A tyrosine stood out on the target's helical surface, with a glutamate about one turn to one side and an isoleucine about one turn to the other, so that charged and greasy patches lay close together. The target was a DUF4296 domain-containing protein from unclassified Flavobacteriales, possibly a single domain of it, and the binder was a 76-residue minibinder. All structures and effects on binding described here were predicted by computer, not measured at the bench.

Target sequence: MFNKFIFILSILLFLSCSSSQNELPEGILTHEELVPVLTDIEIAQGYLKIKSSIDDSLFRSKAFQENHYIYIFKKHNITEEQFNNNIAYYSMYPEEMEKIYNDVIIAISQEQANHH

Starting binder: MSDEELKILLKKVKKKYPDEYDEIIKKFKKAKDPAEVLKQKLALYKLVKKFVKDKGLPPQIILDVVLYILKQAIKN

In silico complex, binder last:
Amino acid sequence: MFNKFIFILSILLFLSCSSSQNELPEGILTHEELVPVLTDIEIAQGYLKIKSSIDDSLFRSKAFQENHYIYIFKKHNITEEQFNNNIAYYSMYPEEMEKIYNDVIIAISQEQANHH
Amino acid sequence: MSDEELKILLKKVKKKYPDEYDEIIKKFKKAKDPAEVLKQKLALYKLVKKFVKDKGLPPQIILDVVLYILKQAIKN
Repeated sequence: MFNKFIFILSILLFLSCSSSQNELPEGILTHEELVPVLTDIEIAQGYLKIKSSIDDSLFRSKAFQENHYIYIFKKHNITEEQFNNNIAYYSMYPEEMEKIYNDVIIAISQEQANHH
Repeated sequence: MSDEELKILLKKVKKKYPDEYDEIIKKFKKAKDPAEVLKQKLALYKLVKKFVKDKGLPPQIILDVVLYILKQAIKN
């Protein structure tokens, strides 16, 4: 009787020793990996907005019908589902999300500096 | 969050911070390069975050705004 109870309690103690390391879930890109993906996306969205005459739609244009995002996802070896999971993940961490987008702004601006 | 709920939220943000909101929209409309477009999208996100915190609203609203901005551009 008591041996089985001690054995069960020992198993519970092993489960309590689970690591709490700050590791990213499977399929979640690091900050450094996500920035290049978002840079390509935000460049495409920015030019589509600039050339669009849409008054009330910040994110709609006919250019999205040409599947520019499929090309970008293929370039970075990710799927649309994986990208959506990354956005959902980082949206739970607003301060890290802002750091990522600040680095995206820097990356876009560096590409534009080619004309100096 | 539905498109109607987002529109209602942004109207409330504009009502609370009219000068900041109007300047963001003005710069967004006048933006001539992708970096400036993204700067104004981020500025709007930060203003909504400030509103959510100031009103003591659930922080899940911030998640919905981020998903709306990015997912709306991918879908349809």

The binder's third helix ran past that tyrosine, target Y101, with its second and fourth helices adding contacts. Each design was made from the best binder so far, the parent sequence, and compared with it. Mutations always refer to the binder.

V37I+L38I+I74Y altered V37, which lay against target G46 and I50; L38, against target E42, Y101, V104 and I105; and I74, against target Y69, E80 and F83. The design underperformed badly in silico, and no reliable complex emerged. Larger or differently branched side chains may have crowded the interface, but none could be blamed individually.

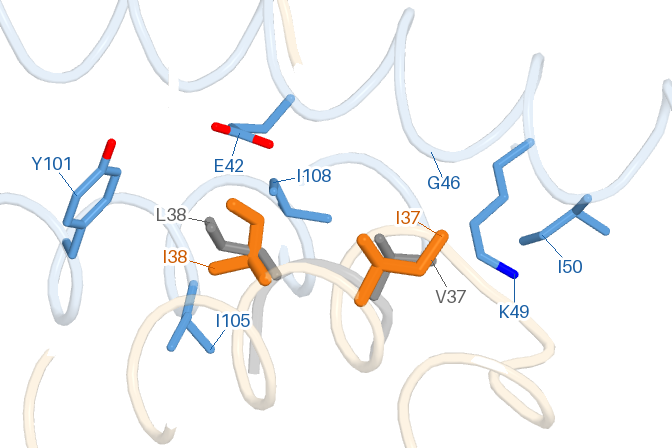
Binder L38I and V37I near target G46, I50, Y101 and I105, with old side chains gray, new ones orange and target residues blue. Here and below, any dashes link polar atoms that lie close in one sampled model; the discussion ignores those that don't recur across predictions.

In K32N+A35V, the original loop lysine grazed target I50 and the alanine touched target I108. This design underperformed the parent sequence in silico. V35 added target S109, but binder V37 lost target I50 and binder L42 lost target Y101. The local gain perhaps came at the cost of seating the rest of the helix.

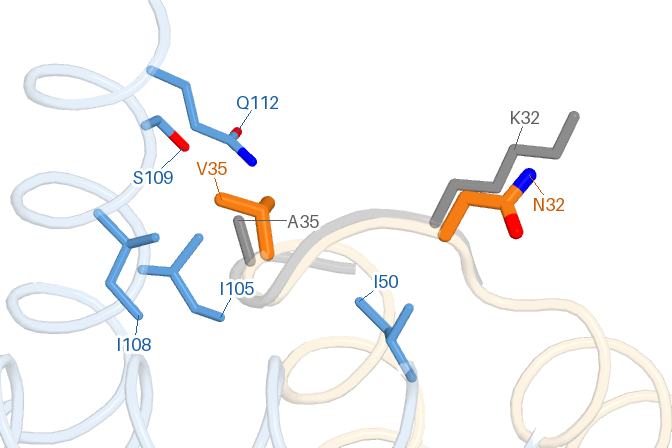
Binder A35V and K32N near target I50, I108 and S109.

P34I+A35V paired the same valine with replacement of a proline that rested on target I43, G46 and Y47. It outperformed by a wide margin in silico and became the parent sequence. I34 kept those partners and also reached target I108, which V35 touched too. The binder resettled, with its A31 gaining a backbone hydrogen bond to target K49, its L42 meeting target I105 and its Y45 meeting target M97. Since A35V had not helped in the previous pairing, isoleucine was the likelier contributor, plausibly by bridging hydrophobic surfaces on neighboring target helices.

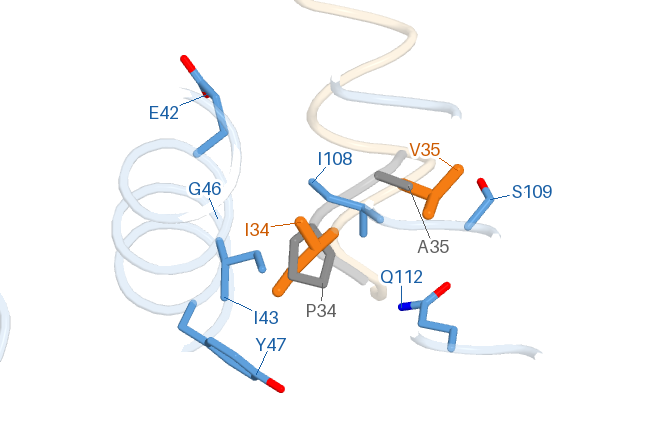
Binder P34I and A35V near target I43, G46, Y47 and I108.

F28L+L42R+Y45A changed F28, which lay against target K49 and shared a backbone hydrogen bond with it; L42, beside target E98 and I105; and Y45, over target P94 and M97. In silico it underperformed severely, with no dependable binding mode. Removing aromatic rings while putting a charge beside an isoleucine probably sacrificed too much hydrophobic contact.

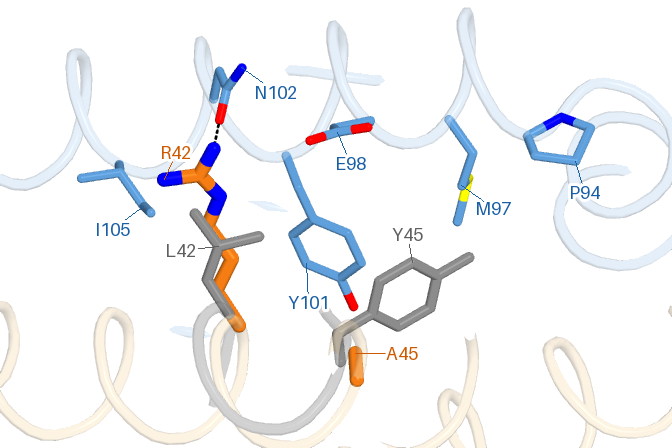
Binder L42R and Y45A near target P94, M97, E98 and I105.

I34P+Q60E restored the proline in place of the isoleucine spanning target I43, G46, Y47 and I108, and charged a glutamine that touched target M92. The pair underperformed heavily in silico. P34 reached only target G46 and Y47, E60 had no consistent partner, and the displaced binder lost the salt bridge from its K46 to target E98. This supported the value of I34, although Q60E may have shared the blame.

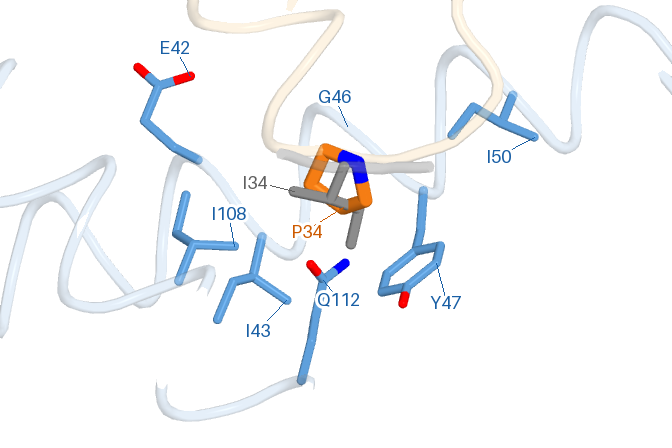
Binder I34P near target I43, G46, Y47 and I108.

V35T+K39E+K46R involved side chains that met target I108, I105 and E98, respectively. In silico it performed on a par with the parent sequence, which was retained. T35 traded its hydrophobic contact for a hydrogen bond to target Q112, and E39 still leaned on target I105. R46 preserved the salt bridge and added a hydrogen bond to target N102, while binder A31 lost its bond to target K49. These positions seemed tolerant, though gains and losses could have cancelled.

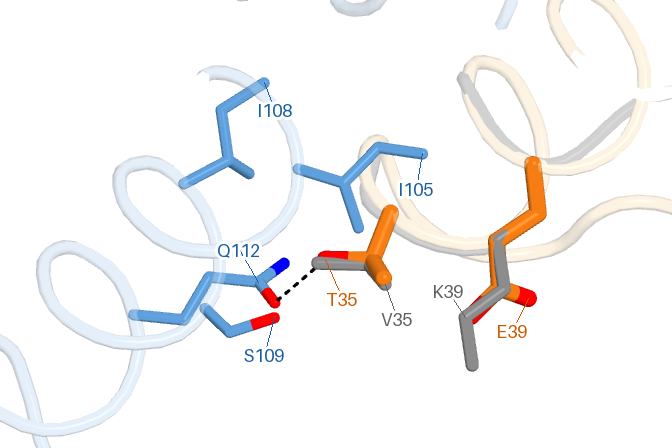
Binder V35T and K39E near target I105, I108 and Q112.

Before V37I+L42Q, the valine touched target I50 and the leucine lay between target E98 and I105. The design underperformed by a large margin in silico. I37 spread onto target G46 and K49, and Q42 hydrogen-bonded to target N102, but the binder moved and its K29 and A31 lost their backbone bonds to target K49. Extra bulk at 37 or polarity at 42 may have upset the fit.

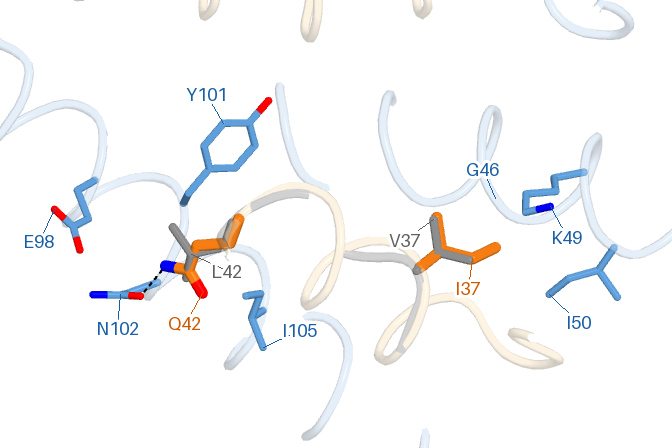
Binder L42Q and V37I near target G46, K49, I50, N102 and I105.

V35T+L42F again changed the valine on target I108 and the leucine by target E98 and I105. Here the result was marked underperformance in silico. T35 bonded to target Q112 as before, while F42 exchanged target I105 for Y101 and binder Y45 left target P94 and M97. Because V35T had appeared in a neutral design, the rigid phenyl ring was the stronger suspect.

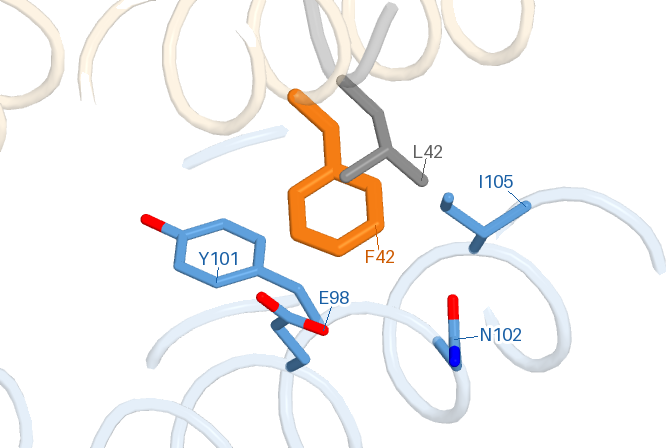
Binder L42F near target E98, Y101 and I105.

D33Y+I34V enlarged a loop aspartate that skimmed target I50 and shortened the isoleucine on target I43, G46, Y47 and I108. It strongly underperformed in silico. Y33 made only glancing contacts, V34 no longer reached target Y47, and binder K49 and P59 slid off target P94. Valine may have been too short, or the loop may have needed its aspartate.

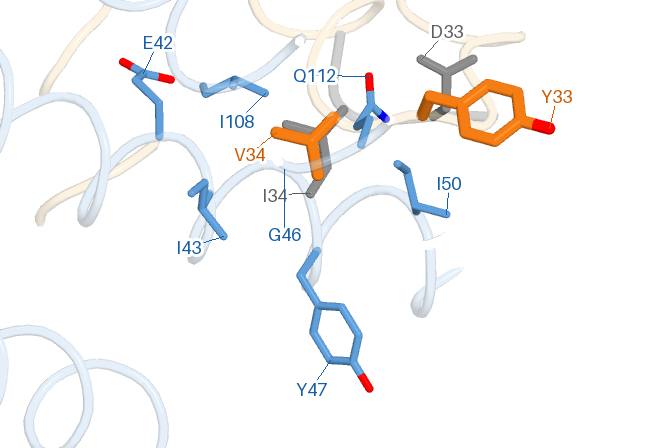
Binder I34V and D33Y near target I43, Y47, I50 and I108.

D33N+L63V changed that same aspartate and a leucine only loosely associated with target I87, M97 and Y101. Underperformance in silico was again large. N33 stayed peripheral and V63 met target A88, while the repositioned binder lost the contact of its L42 with target I105 and the salt bridge of its K46. The faint original contacts did not explain so large an effect.

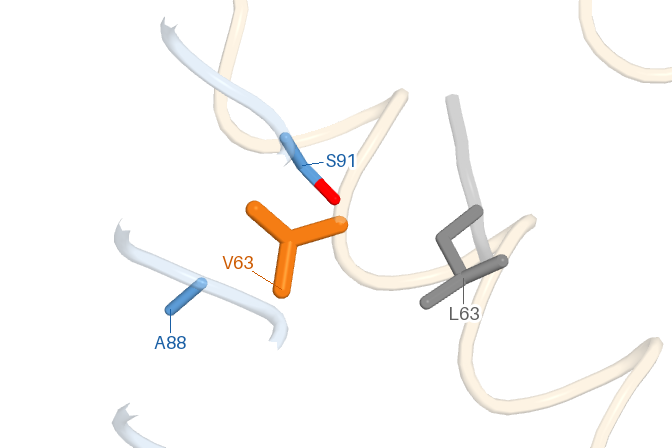
Binder L63V near target A88 and S91, with the old binder laid onto the new pose.

With L42K+Y45F, the leucine by target E98 and I105 gained a charge, and the tyrosine on target P94 and M97 lost its hydroxyl. The design underperformed sharply in silico. K42 hydrogen-bonded to target N102 but left I105, and F45 kept the ring's partners and added target E98. Binder P59 and Q60 detached from target P94 and M92. A polar bond was apparently a poor substitute for leucine's fit, though Y45F could also have mattered.

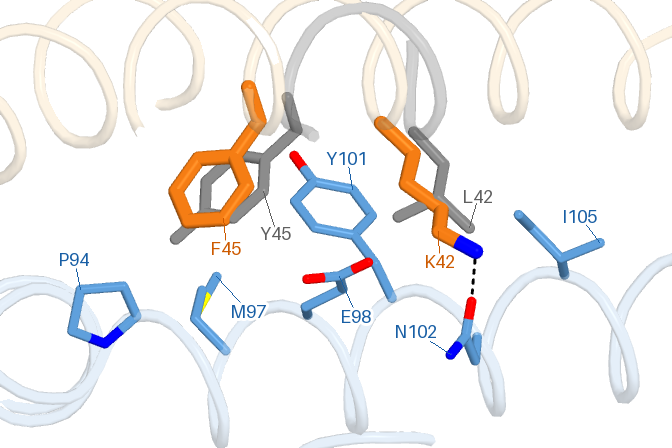
Binder L42K and Y45F near target P94, M97, E98, N102 and I105.

F28K+K41V+L63M replaced the phenylalanine against target K49, a lysine that formed a salt bridge with target E42 and a hydrogen bond with Q45, and the leucine near target I87, M97 and Y101. It underperformed drastically in silico and could not be placed with confidence. Valine cannot make lysine's polar bonds, and K28 may have repelled target K49.

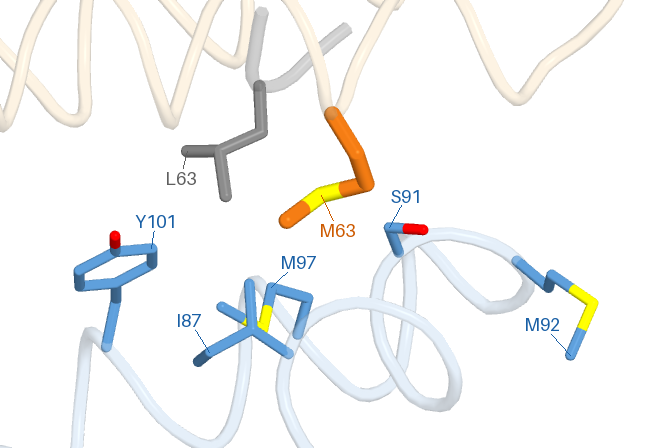
Binder L63M near target I87, M97 and Y101, with the variant laid onto the earlier design's pose.

D33N+Y45F+K49S revisited the aspartate near target I50 and the tyrosine on target P94 and M97, and shortened binder K49, which lay on target P94 and paired with E95 and E98. This combination greatly underperformed in silico. N33 and F45 made the same contacts as before, while S49 merely brushed the target. Lost charge pairing was a plausible cause, but both other mutations had also appeared in losing designs.

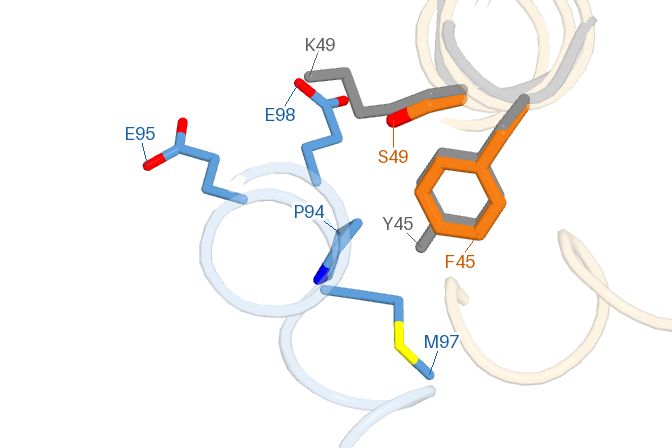
Binder Y45F and K49S near target P94, E95, M97 and E98.

In F28L+K46R+P59L, the old residues engaged target K49, E98 and P94, in that order. The design underperformed considerably in silico. R46 maintained the salt bridge, but L28 and L59 largely withdrew, and the backbone bonds to target K49 disappeared as the binder moved. With K46R tolerated earlier, the leucines seemed the likelier cause.

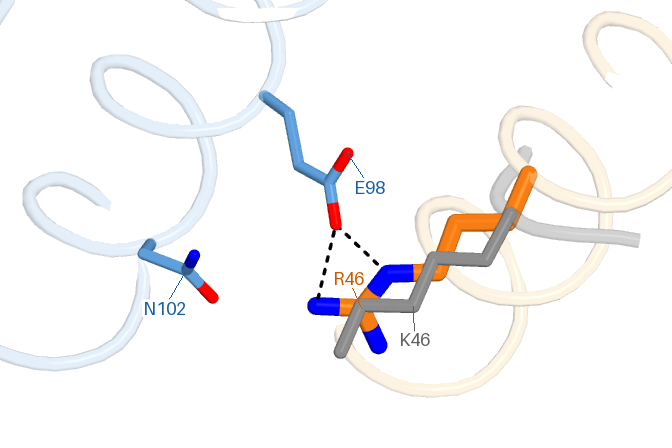
Binder K46R near target E98 and N102.

K32N+L38A+L47V changed the lysine grazing target I50, the leucine against target E42, Y101, V104 and I105, and a leucine with no lasting target contact. It outperformed the parent sequence in silico and took its place. A38 only skimmed target Y101, I105 and I108, while N32 and V47 remained as uninvolved as their predecessors. Binder K41 and L42 now both lay against target Y101. A smaller residue at 38 may have let the helix settle, but no design isolated that mutation.

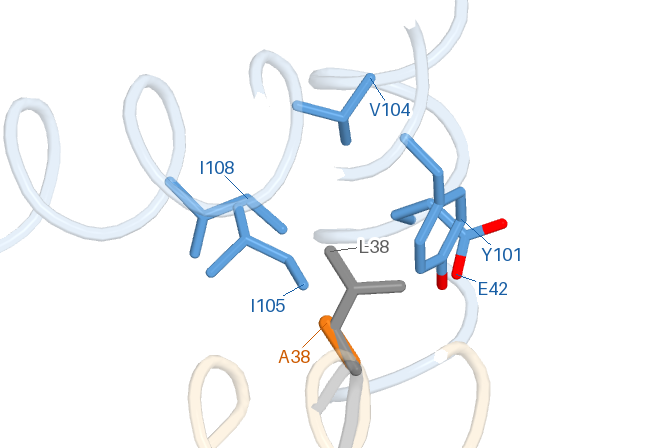
Binder L38A near target E42, Y101, V104, I105 and I108.

F28Y+K29A+L42Y altered residues 28 and 29, both bonded through the backbone to target K49, and the leucine now nestled among target Y101, N102 and I105. It underperformed the new parent sequence substantially in silico. The backbone bonds survived and Y42 hydrogen-bonded to target E98, but it left target I105, and binder Y45 lost target P94 and M97. As with phenylalanine, a ring at 42 appeared to dislodge the neighboring helical turn.

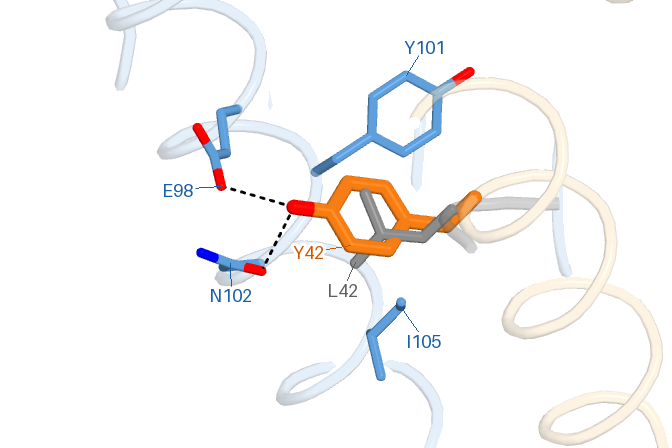
Binder L42Y near target E98, Y101, N102 and I105.

K41R+L42E replaced the lysine engaging target E42, Q45 and Y101, along with the leucine on target Y101, N102 and I105. In silico the design underperformed severely, yielding no trustworthy complex. A glutamate at 42 would sit near both hydrophobic surface and the like charge of target E98, although the bulkier arginine could also have interfered.

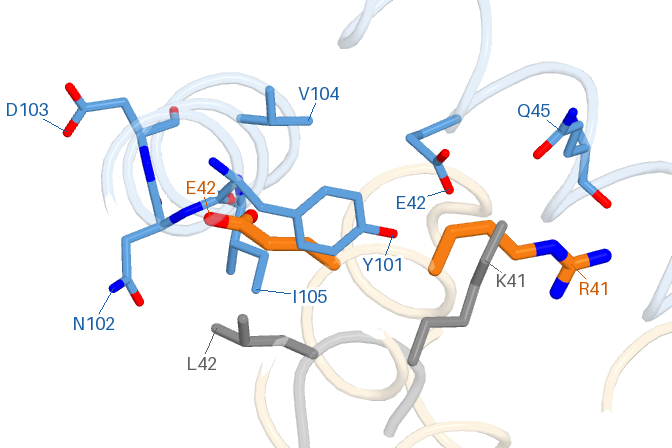
Binder K41R and L42E near target E42, Q45, Y101 and I105, with the variant laid onto the earlier design's pose.

K30D+Y45T changed a lysine that just reached target K49 and the tyrosine covering target P94 and M97. It too underperformed by a wide margin in silico. D30 remained marginal, T45 made no persistent contact, and binder L42 lost target N102. Threonine was probably too short to cover the patch.

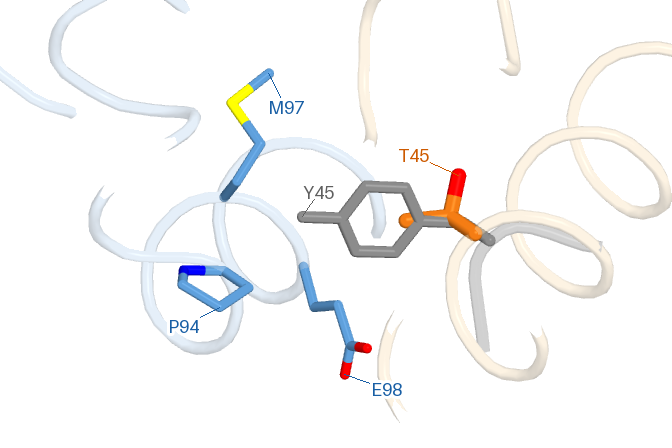
Binder Y45T near target P94, M97 and E98.

The best design overall carried K32N+P34I+A35V+L38A+L47V. It far outperformed the starting binder in silico, and its interface was predicted with confidence.

Final binder: MSDEELKILLKKVKKKYPDEYDEIIKKFKKANDIVEVAKQKLALYKVVKKFVKDKGLPPQIILDVVLYILKQAIKN

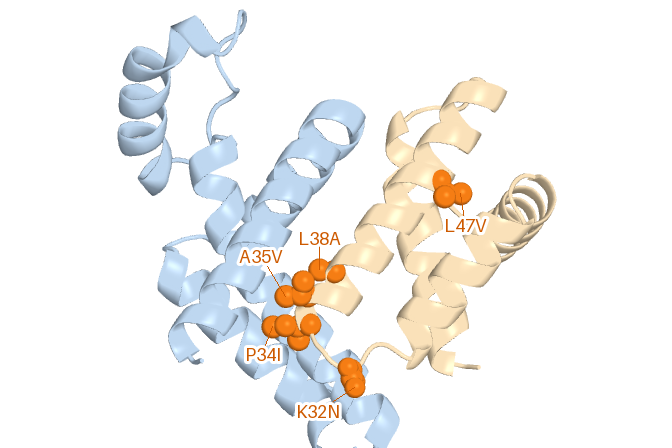
The whole final complex, with the target pale blue, the binder pale orange and side chains that differ from the start as orange spheres.

The predictions favored a binder whose third helix matched this target's alternating hydrophobic and acidic patches. They favored isoleucine at binder position 34, bridging target I43 and I108, over proline or valine. Position 35 accepted valine or threonine, and alanine at 38 suited the best design. Leucine was preferred at 42, against target Y101 and I105, and tyrosine at 45, over target P94 and M97. Positive side chains faced the acids: binder K41 at target E42, lysine or arginine at 46 beside target E98, and binder K49 at target E95 and E98. At the edges, binder F28 and the nearby backbone held target K49, while binder P59 and Q60 met target P94 and M92.

The predictions disfavored polar, charged or aromatic replacements at binder position 42, small residues at 45, and loss of the ring at 28 or the charges at 41 and 49. Designs changing binder D33, V37 or L63 also fared poorly. Because mutations were always tested in groups, these preferences were inferences, but a new hydrogen bond repeatedly failed to rescue a design in which the binder had shifted from its modelled seat.